Side-chain swaps in a minibinder against a Motiliproteus UspA domain-containing protein

The target was a UspA domain-containing protein from Motiliproteus, possibly a single domain of it: MSKNILLPVDPQEPELVNKALNMAVTQAREQNATLHVLTVLPGFNNPMVASYFPEDAMKQALKTASEKLSSYLEENAPSDIQVQLHAQSGNPYKQILKLAEKLKAELIVIPSRKRNRVDQVLLGSVTAKVVERASCSVLVVRA

The starting binder had 63 residues: MIEKIKKLIEEAVEVNPDLSIVLRKSFKDKDGDEIEAYLSVNSKRQSPEEMAKAIDSFLKLPN

Here is the predicted structure of the unmutated complex.
Amino acid sequence: MSKNILLPVDPQEPELVNKALNMAVTQAREQNATLHVLTVLPGFNNPMVASYFPEDAMKQALKTASEKLSSYLEENAPSDIQVQLHAQSGNPYKQILKLAEKLKAELIVIPSRKRNRVDQVLLGSVTAKVVERASCSVLVVRA
Amino acid sequence: MIEKIKKLIEEAVEVNPDLSIVLRKSFKDKDGDEIEAYLSVNSKRQSPEEMAKAIDSFLKLPN
Repeated sequence: MSKNILLPVDPQEPELVNKALNMAVTQAREQNATLHVLTVLPGFNNPMVASYFPEDAMKQALKTASEKLSSYLEENAPSDIQVQLHAQSGNPYKQILKLAEKLKAELIVIPSRKRNRVDQVLLGSVTAKVVERASCSVLVVRA
Repeated sequence: MIEKIKKLIEEAVEVNPDLSIVLRKSFKDKDGDEIEAYLSVNSKRQSPEEMAKAIDSFLKLPN
């Protein structure tokens, strides 16, 4: 039975992605799991806004995001683990939970930016919703 | 270690069927940057075995 670990990433935050990737790789090695890296493009959640953009614009954005993520992983992910890439549009926490359920993921590794000292225990809204609703363990990496 | 953690969770769940566990630790990564990690597990959606395995792995971080 295959084991799966899910790592959602924002490619516009490369330092945060790198820290979370290192932790996810460690977990994947330890469990002999496939690492699934997911990027979610949230821009067309509103049907009114989505109607202003052609469908091929979203497809092209997803393709571009996938290519950038693939290049990043070729340079930064070790070759001794299996890695699969996923790019989706929509609501980030819903897409994270949907893929985790589809994969029957054992673990979700979520990168989260550190808040200032006053907010250091607050989680962002995406992270908080995933922690509350996930059917598996959630590891939050704050960097 | 996993079996000991599993038994503790099993005992805790008998008294508290809706058990949530959050662990926090800090460490420096290879670049010297401070990392905070949180693990969240809960008994409503996970077995004691699943929770114990996650906790054991978390305690071994960053390695």

Every structure and binding outcome described here was computationally predicted, not measured.

Swapping Glu36 to Phe, in the binder's second strand, likely made it neither tighter nor looser. The backbone hydrogen bond with target Arg142 and the packing against target Lys114 survived, while the salt bridge to Arg142 disappeared, suggesting that this charge pair was dispensable. The parent sequence, meaning the best design so far, stayed unchanged.

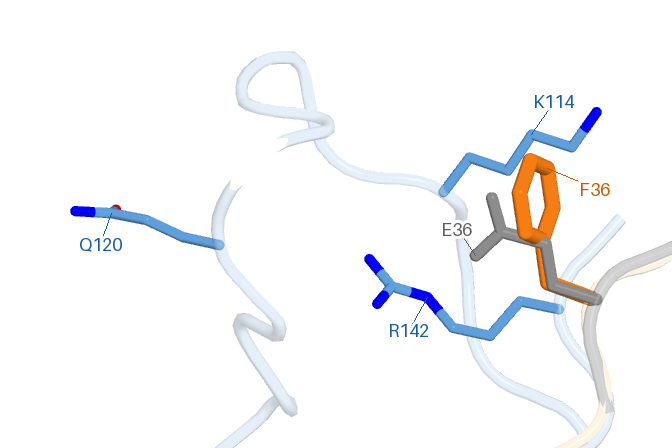
Glu36 to Phe, with the old side chain gray, the new one orange, and target Lys114, Gln120 and Arg142 blue. These views use one predicted model apiece and draw its polar contacts as dashes; the text follows the consensus of the predictions, so the two can differ.

Against the parent sequence, the Ile35 to Trp mutant lost heavily on predicted affinity. This second-strand residue still lay against target Lys19 and Ala143 and now reached Met23 and Val141, but binder Asp31 and Asp33 lost their salt bridges to Lys19. The bulky indole probably disrupted that acidic cluster.

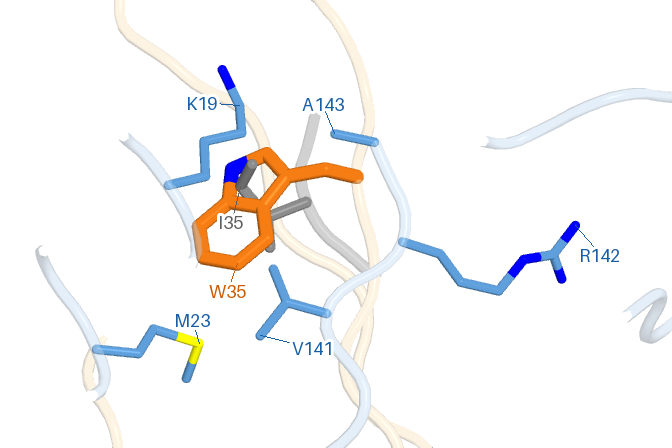
Ile35 to Trp, with target Lys19, Met23, Val141 and Ala143.

Taken together, Tyr38 to Phe in the second strand and Phe58 to Gln in the second helix appeared to disfavor modelled binding. Phe38 kept its backbone hydrogen bond to target Val140, but lost the hydrogen bond to target Arg142 and shifted its packing from Val140 to Val121. Gln58 only grazed target Leu139, where the ring had rested. Uncovering that leucine may have been costly, although the swaps were not separated.

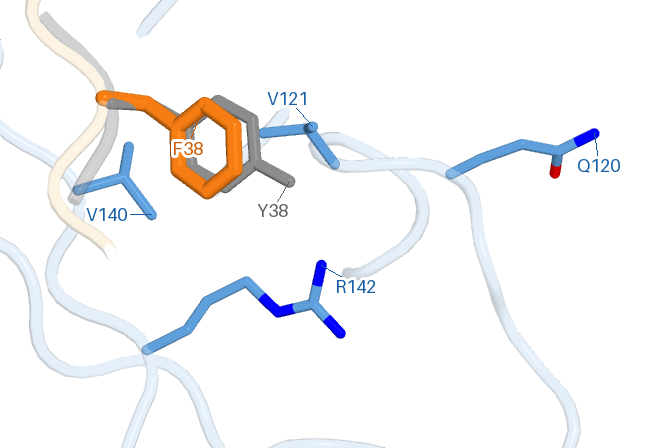
Tyr38 to Phe, with target Val121, Val140 and Arg142.

When Phe27 to Leu was introduced into the first strand, binding was predicted to weaken. Leucine still met target Met23, but binder Asp29 and Asp33 no longer packed against target Lys19, and Asp31 lost its salt bridge. The aromatic ring may have helped position the neighboring acidic turn.

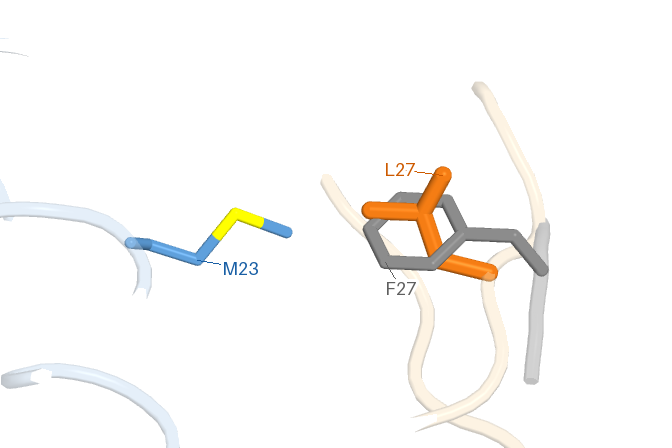
Phe27 to Leu, with target Met23.

For Asp33 to Ile, in the second strand, binding was expected to fall. Aspartate had packed against target Lys19 and paired with its charge, whereas the uncharged isoleucine scarcely reached it. A new salt bridge between binder Glu36 and target Lys114 evidently did not compensate.

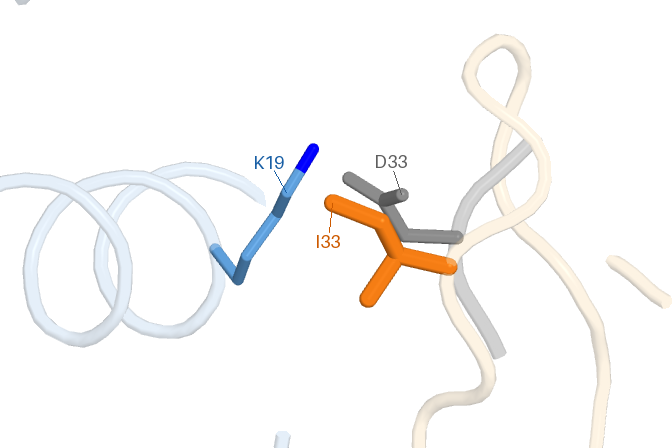
Asp33 to Ile, with target Lys19.

The Asp33 to Glu mutant was set against the parent sequence, and its computed binding was inferior. Glutamate retained the salt bridge to target Lys19 but not the packing, and binder Asp29 and Asp31 also gave up contacts with that lysine. Charge alone seemed insufficient here, with the shorter acid probably fitting the cluster better.

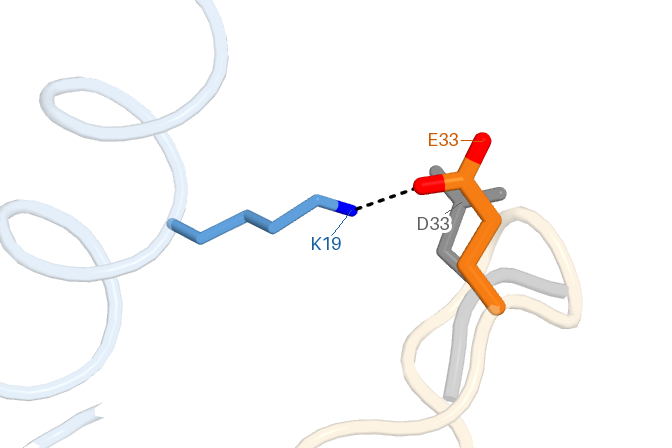
Asp33 to Glu, with target Lys19.

Tyr38 to Ile was predicted to make a tighter binder. Isoleucine preserved the backbone hydrogen bond with target Val140 while giving up tyrosine's side-chain contacts with Val140 and Arg142, and binder Glu36 settled against that arginine. The contacts did not clearly explain the gain, though a beta-branched residue may have stabilized the pairing strand. The swap was carried forward.

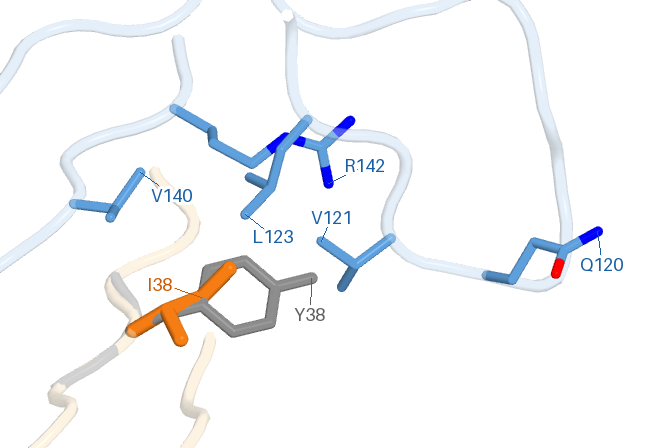
Tyr38 to Ile, with target Val121, Leu123, Val140 and Arg142.

Against this new parent sequence, the Ser40 to Gly mutant lost on modelled affinity. Both residues made the same backbone hydrogen bond with target Val138, so the contacts offered no explanation. Glycine's flexibility may have destabilized the second strand.

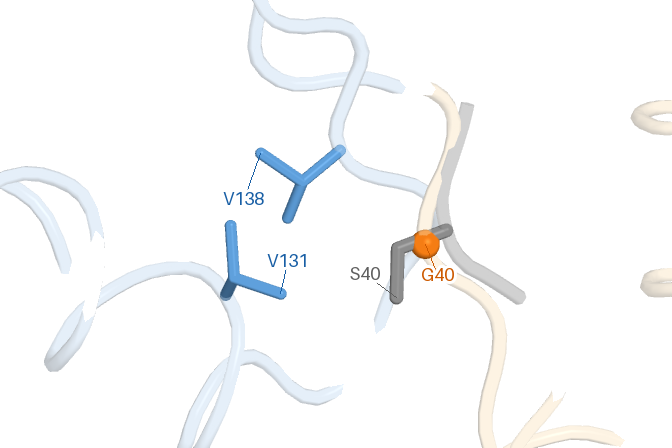
Ser40 to Gly, with target Val131 and Val138.

On its own, Ser57 to Arg in the second helix appeared to favor binding in the prediction. Serine had only brushed target Gln27, Glu30 and Gln31, whereas arginine lay against Glu30 and Gln31. Its longer reach, and perhaps its charge near the glutamate, seemingly outweighed its closeness to the positive target Lys3. Arg57 joined the parent sequence.

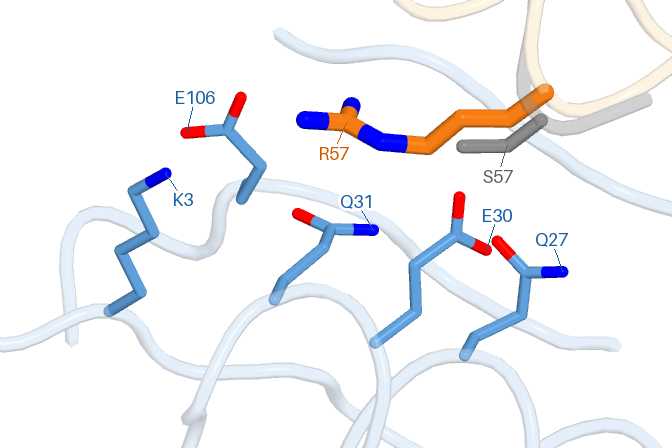
Ser57 to Arg, with target Lys3, Gln27, Glu30 and Gln31.

When Ser40 to Gly was introduced into the Arg57 background, predicted binding weakened. The backbone bond to target Val138 persisted, and binder Ile38 even gained packing against target Val140. The repeated loss again pointed to strand stability as a possible cause.

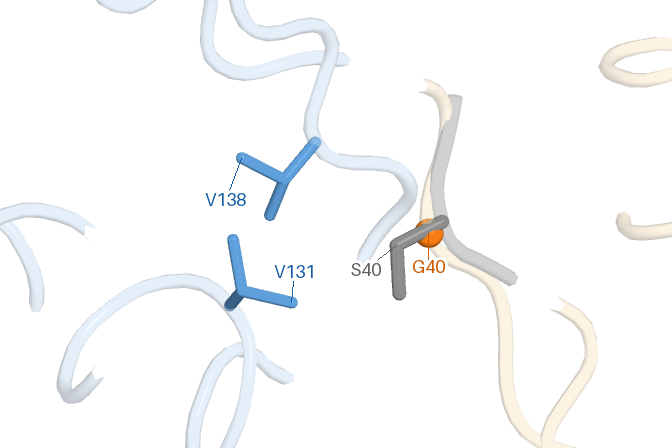
Ser40 to Gly, with target Val131 and Val138.

For Arg24 to Tyr in the first strand, combined with Pro62 to Gly in the terminal loop, binding was expected to fall. Tyr24 turned a glancing contact with target Gln120 into a hydrogen bond, while position 62 had no lasting contact in either form. Binder Arg57 lost its packing against target Glu30, which may have mattered, but neither swap could be blamed alone.

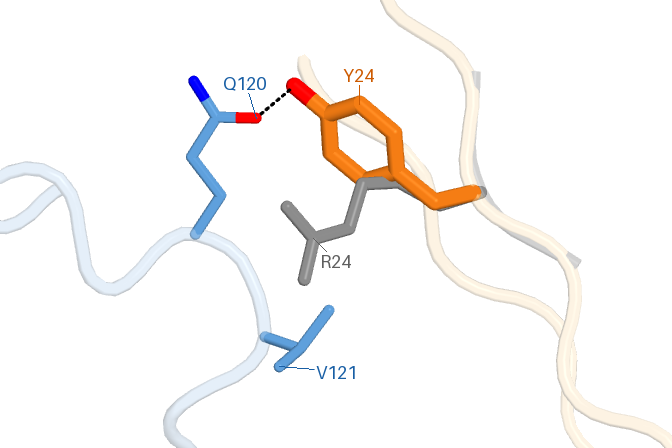
Arg24 to Tyr, with target Gln120 and Val121.

Compared with the parent sequence, the Gln46 to Met mutant showed inferior computed binding. This loop glutamine had rested on target Cys136 and hydrogen-bonded to target Ser137. Methionine touched both but lacked the hydrogen bond, suggesting that the polar amide mattered.

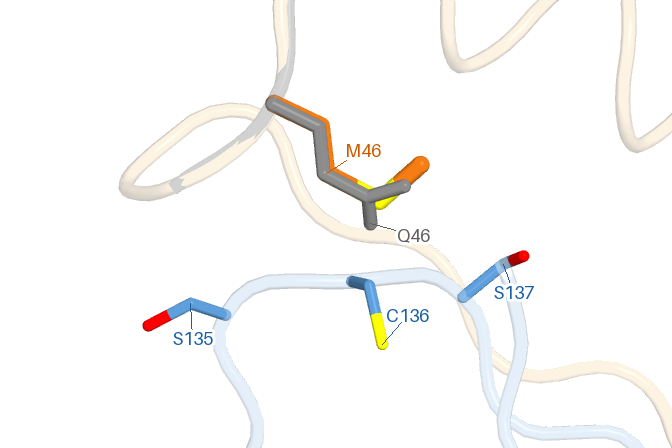
Gln46 to Met, with target Ser135, Cys136 and Ser137.

Asp33 to Glu together with Ile35 to Tyr was predicted to make a far looser binder. Glu33 left target Lys19 and sat near the like-charged target Glu15. Tyr35 kept contact with Lys19 and added target Ala143, but binder Asp31 lost its salt bridge. The result echoed the earlier single swaps, in which larger side chains at either position seemed to disturb the acidic cluster.

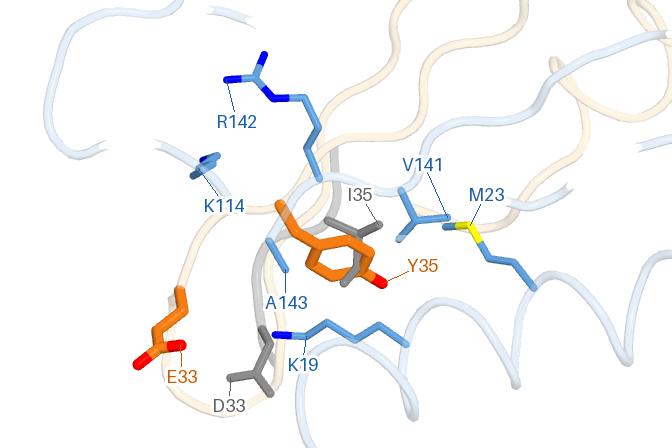
Ile35 to Tyr and Asp33 to Glu, with target Lys19, Met23, Val141 and Ala143.

Against the parent sequence, the mutant combining Val22 to Lys and Arg45 to Tyr won on predicted affinity. In the first strand, Lys22 lightly touched target Val131, whereas valine had made no stable contact. In the loop, Tyr45 retained arginine's packing against target Ser135 but not Arg133. These small changes neither explained the gain nor showed which swap produced it, and both were kept.

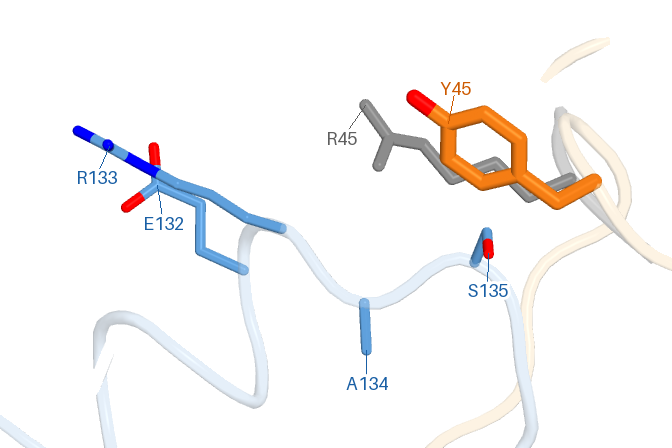
Arg45 to Tyr, with target Glu132, Arg133, Ala134 and Ser135.

Taken alone, Ala37 to Val in the second strand appeared neutral for modelled binding. Alanine had skimmed target Leu139 and Val140, and valine added only a faint contact with target Met23, apparently too little to matter. Alanine was retained.

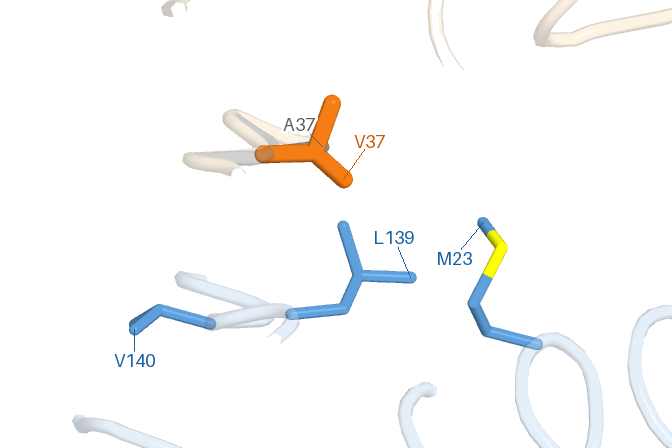
Ala37 to Val, with target Met23, Leu139 and Val140.

When Arg24 to Ala and Asp29 to Lys were introduced into the first strand, predicted binding weakened sharply. Position 24 had no persistent target contact before or after. Lys29 lost aspartate's packing and salt bridge with target Lys19, and binder Asp31 lost its bridge too. Charge reversal beside that lysine was the likelier cause, although it was not tested alone.

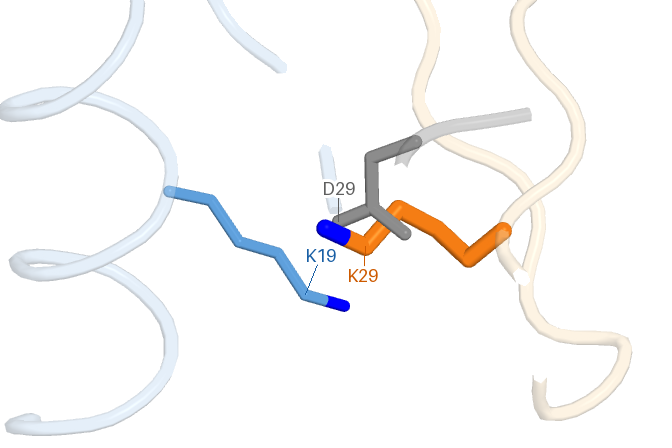
Asp29 to Lys, with target Lys19.

For Gln46 to Met, now next to binder Tyr45, binding was expected to fall. Methionine lay against target Ser137 but lost both the hydrogen bond to it and the contact with target Cys136, while binder Val41 also came away from Ser137. The missing hydrogen bond was common to both backgrounds and plausibly explained both losses.

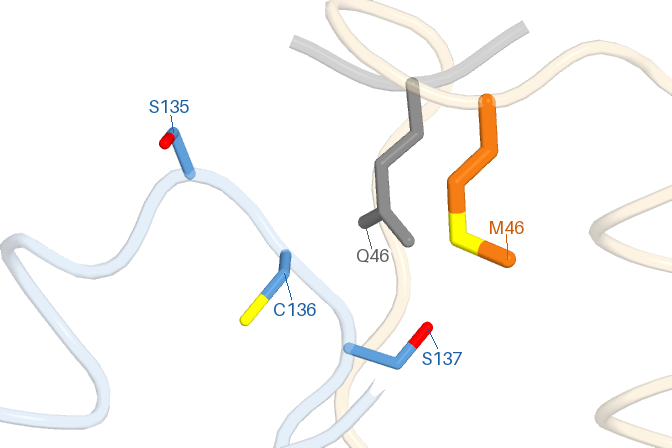
Gln46 to Met, with target Ser135, Cys136 and Ser137.

The best design carried Val22 to Lys, Tyr38 to Ile, Arg45 to Tyr and Ser57 to Arg, had a confidently modelled interface, and was predicted to bind far better than the start: MIEKIKKLIEEAVEVNPDLSIKLRKSFKDKDGDEIEAILSVNSKYQSPEEMAKAIDRFLKLPN

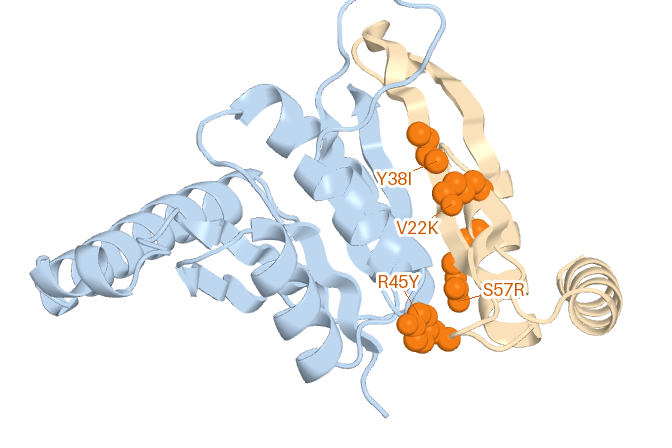
The final complex, with the target pale blue, the binder pale orange and side chains that differ from the start as orange spheres.

Overall, the predictions favored a binder strand whose positions 36, 38 and 40 paired through the backbone with target Arg142, Val140 and Val138. Isoleucine was preferred to tyrosine at 38 and serine to glycine at 40, while 36 and 37 tolerated the swaps tried. They also favored binder Asp29, Asp31 and Asp33 around target Lys19, flanked by a moderately sized Ile35 and by Phe27 against target Met23.

Elsewhere, the favored binder placed a hydrogen-bonding Gln46 at target Ser137, a long Arg57 against target Glu30 and Gln31, and a hydrophobic Phe58 on target Leu139, although Phe58 was never swapped alone. Binder Lys22 and Tyr45 were supported only as a pair. The predictions argued against glycine at 40, methionine at 46, a longer or uncharged residue at 33 and, most strongly, mutants that put a bulky aromatic at 35 or a positive charge at 29.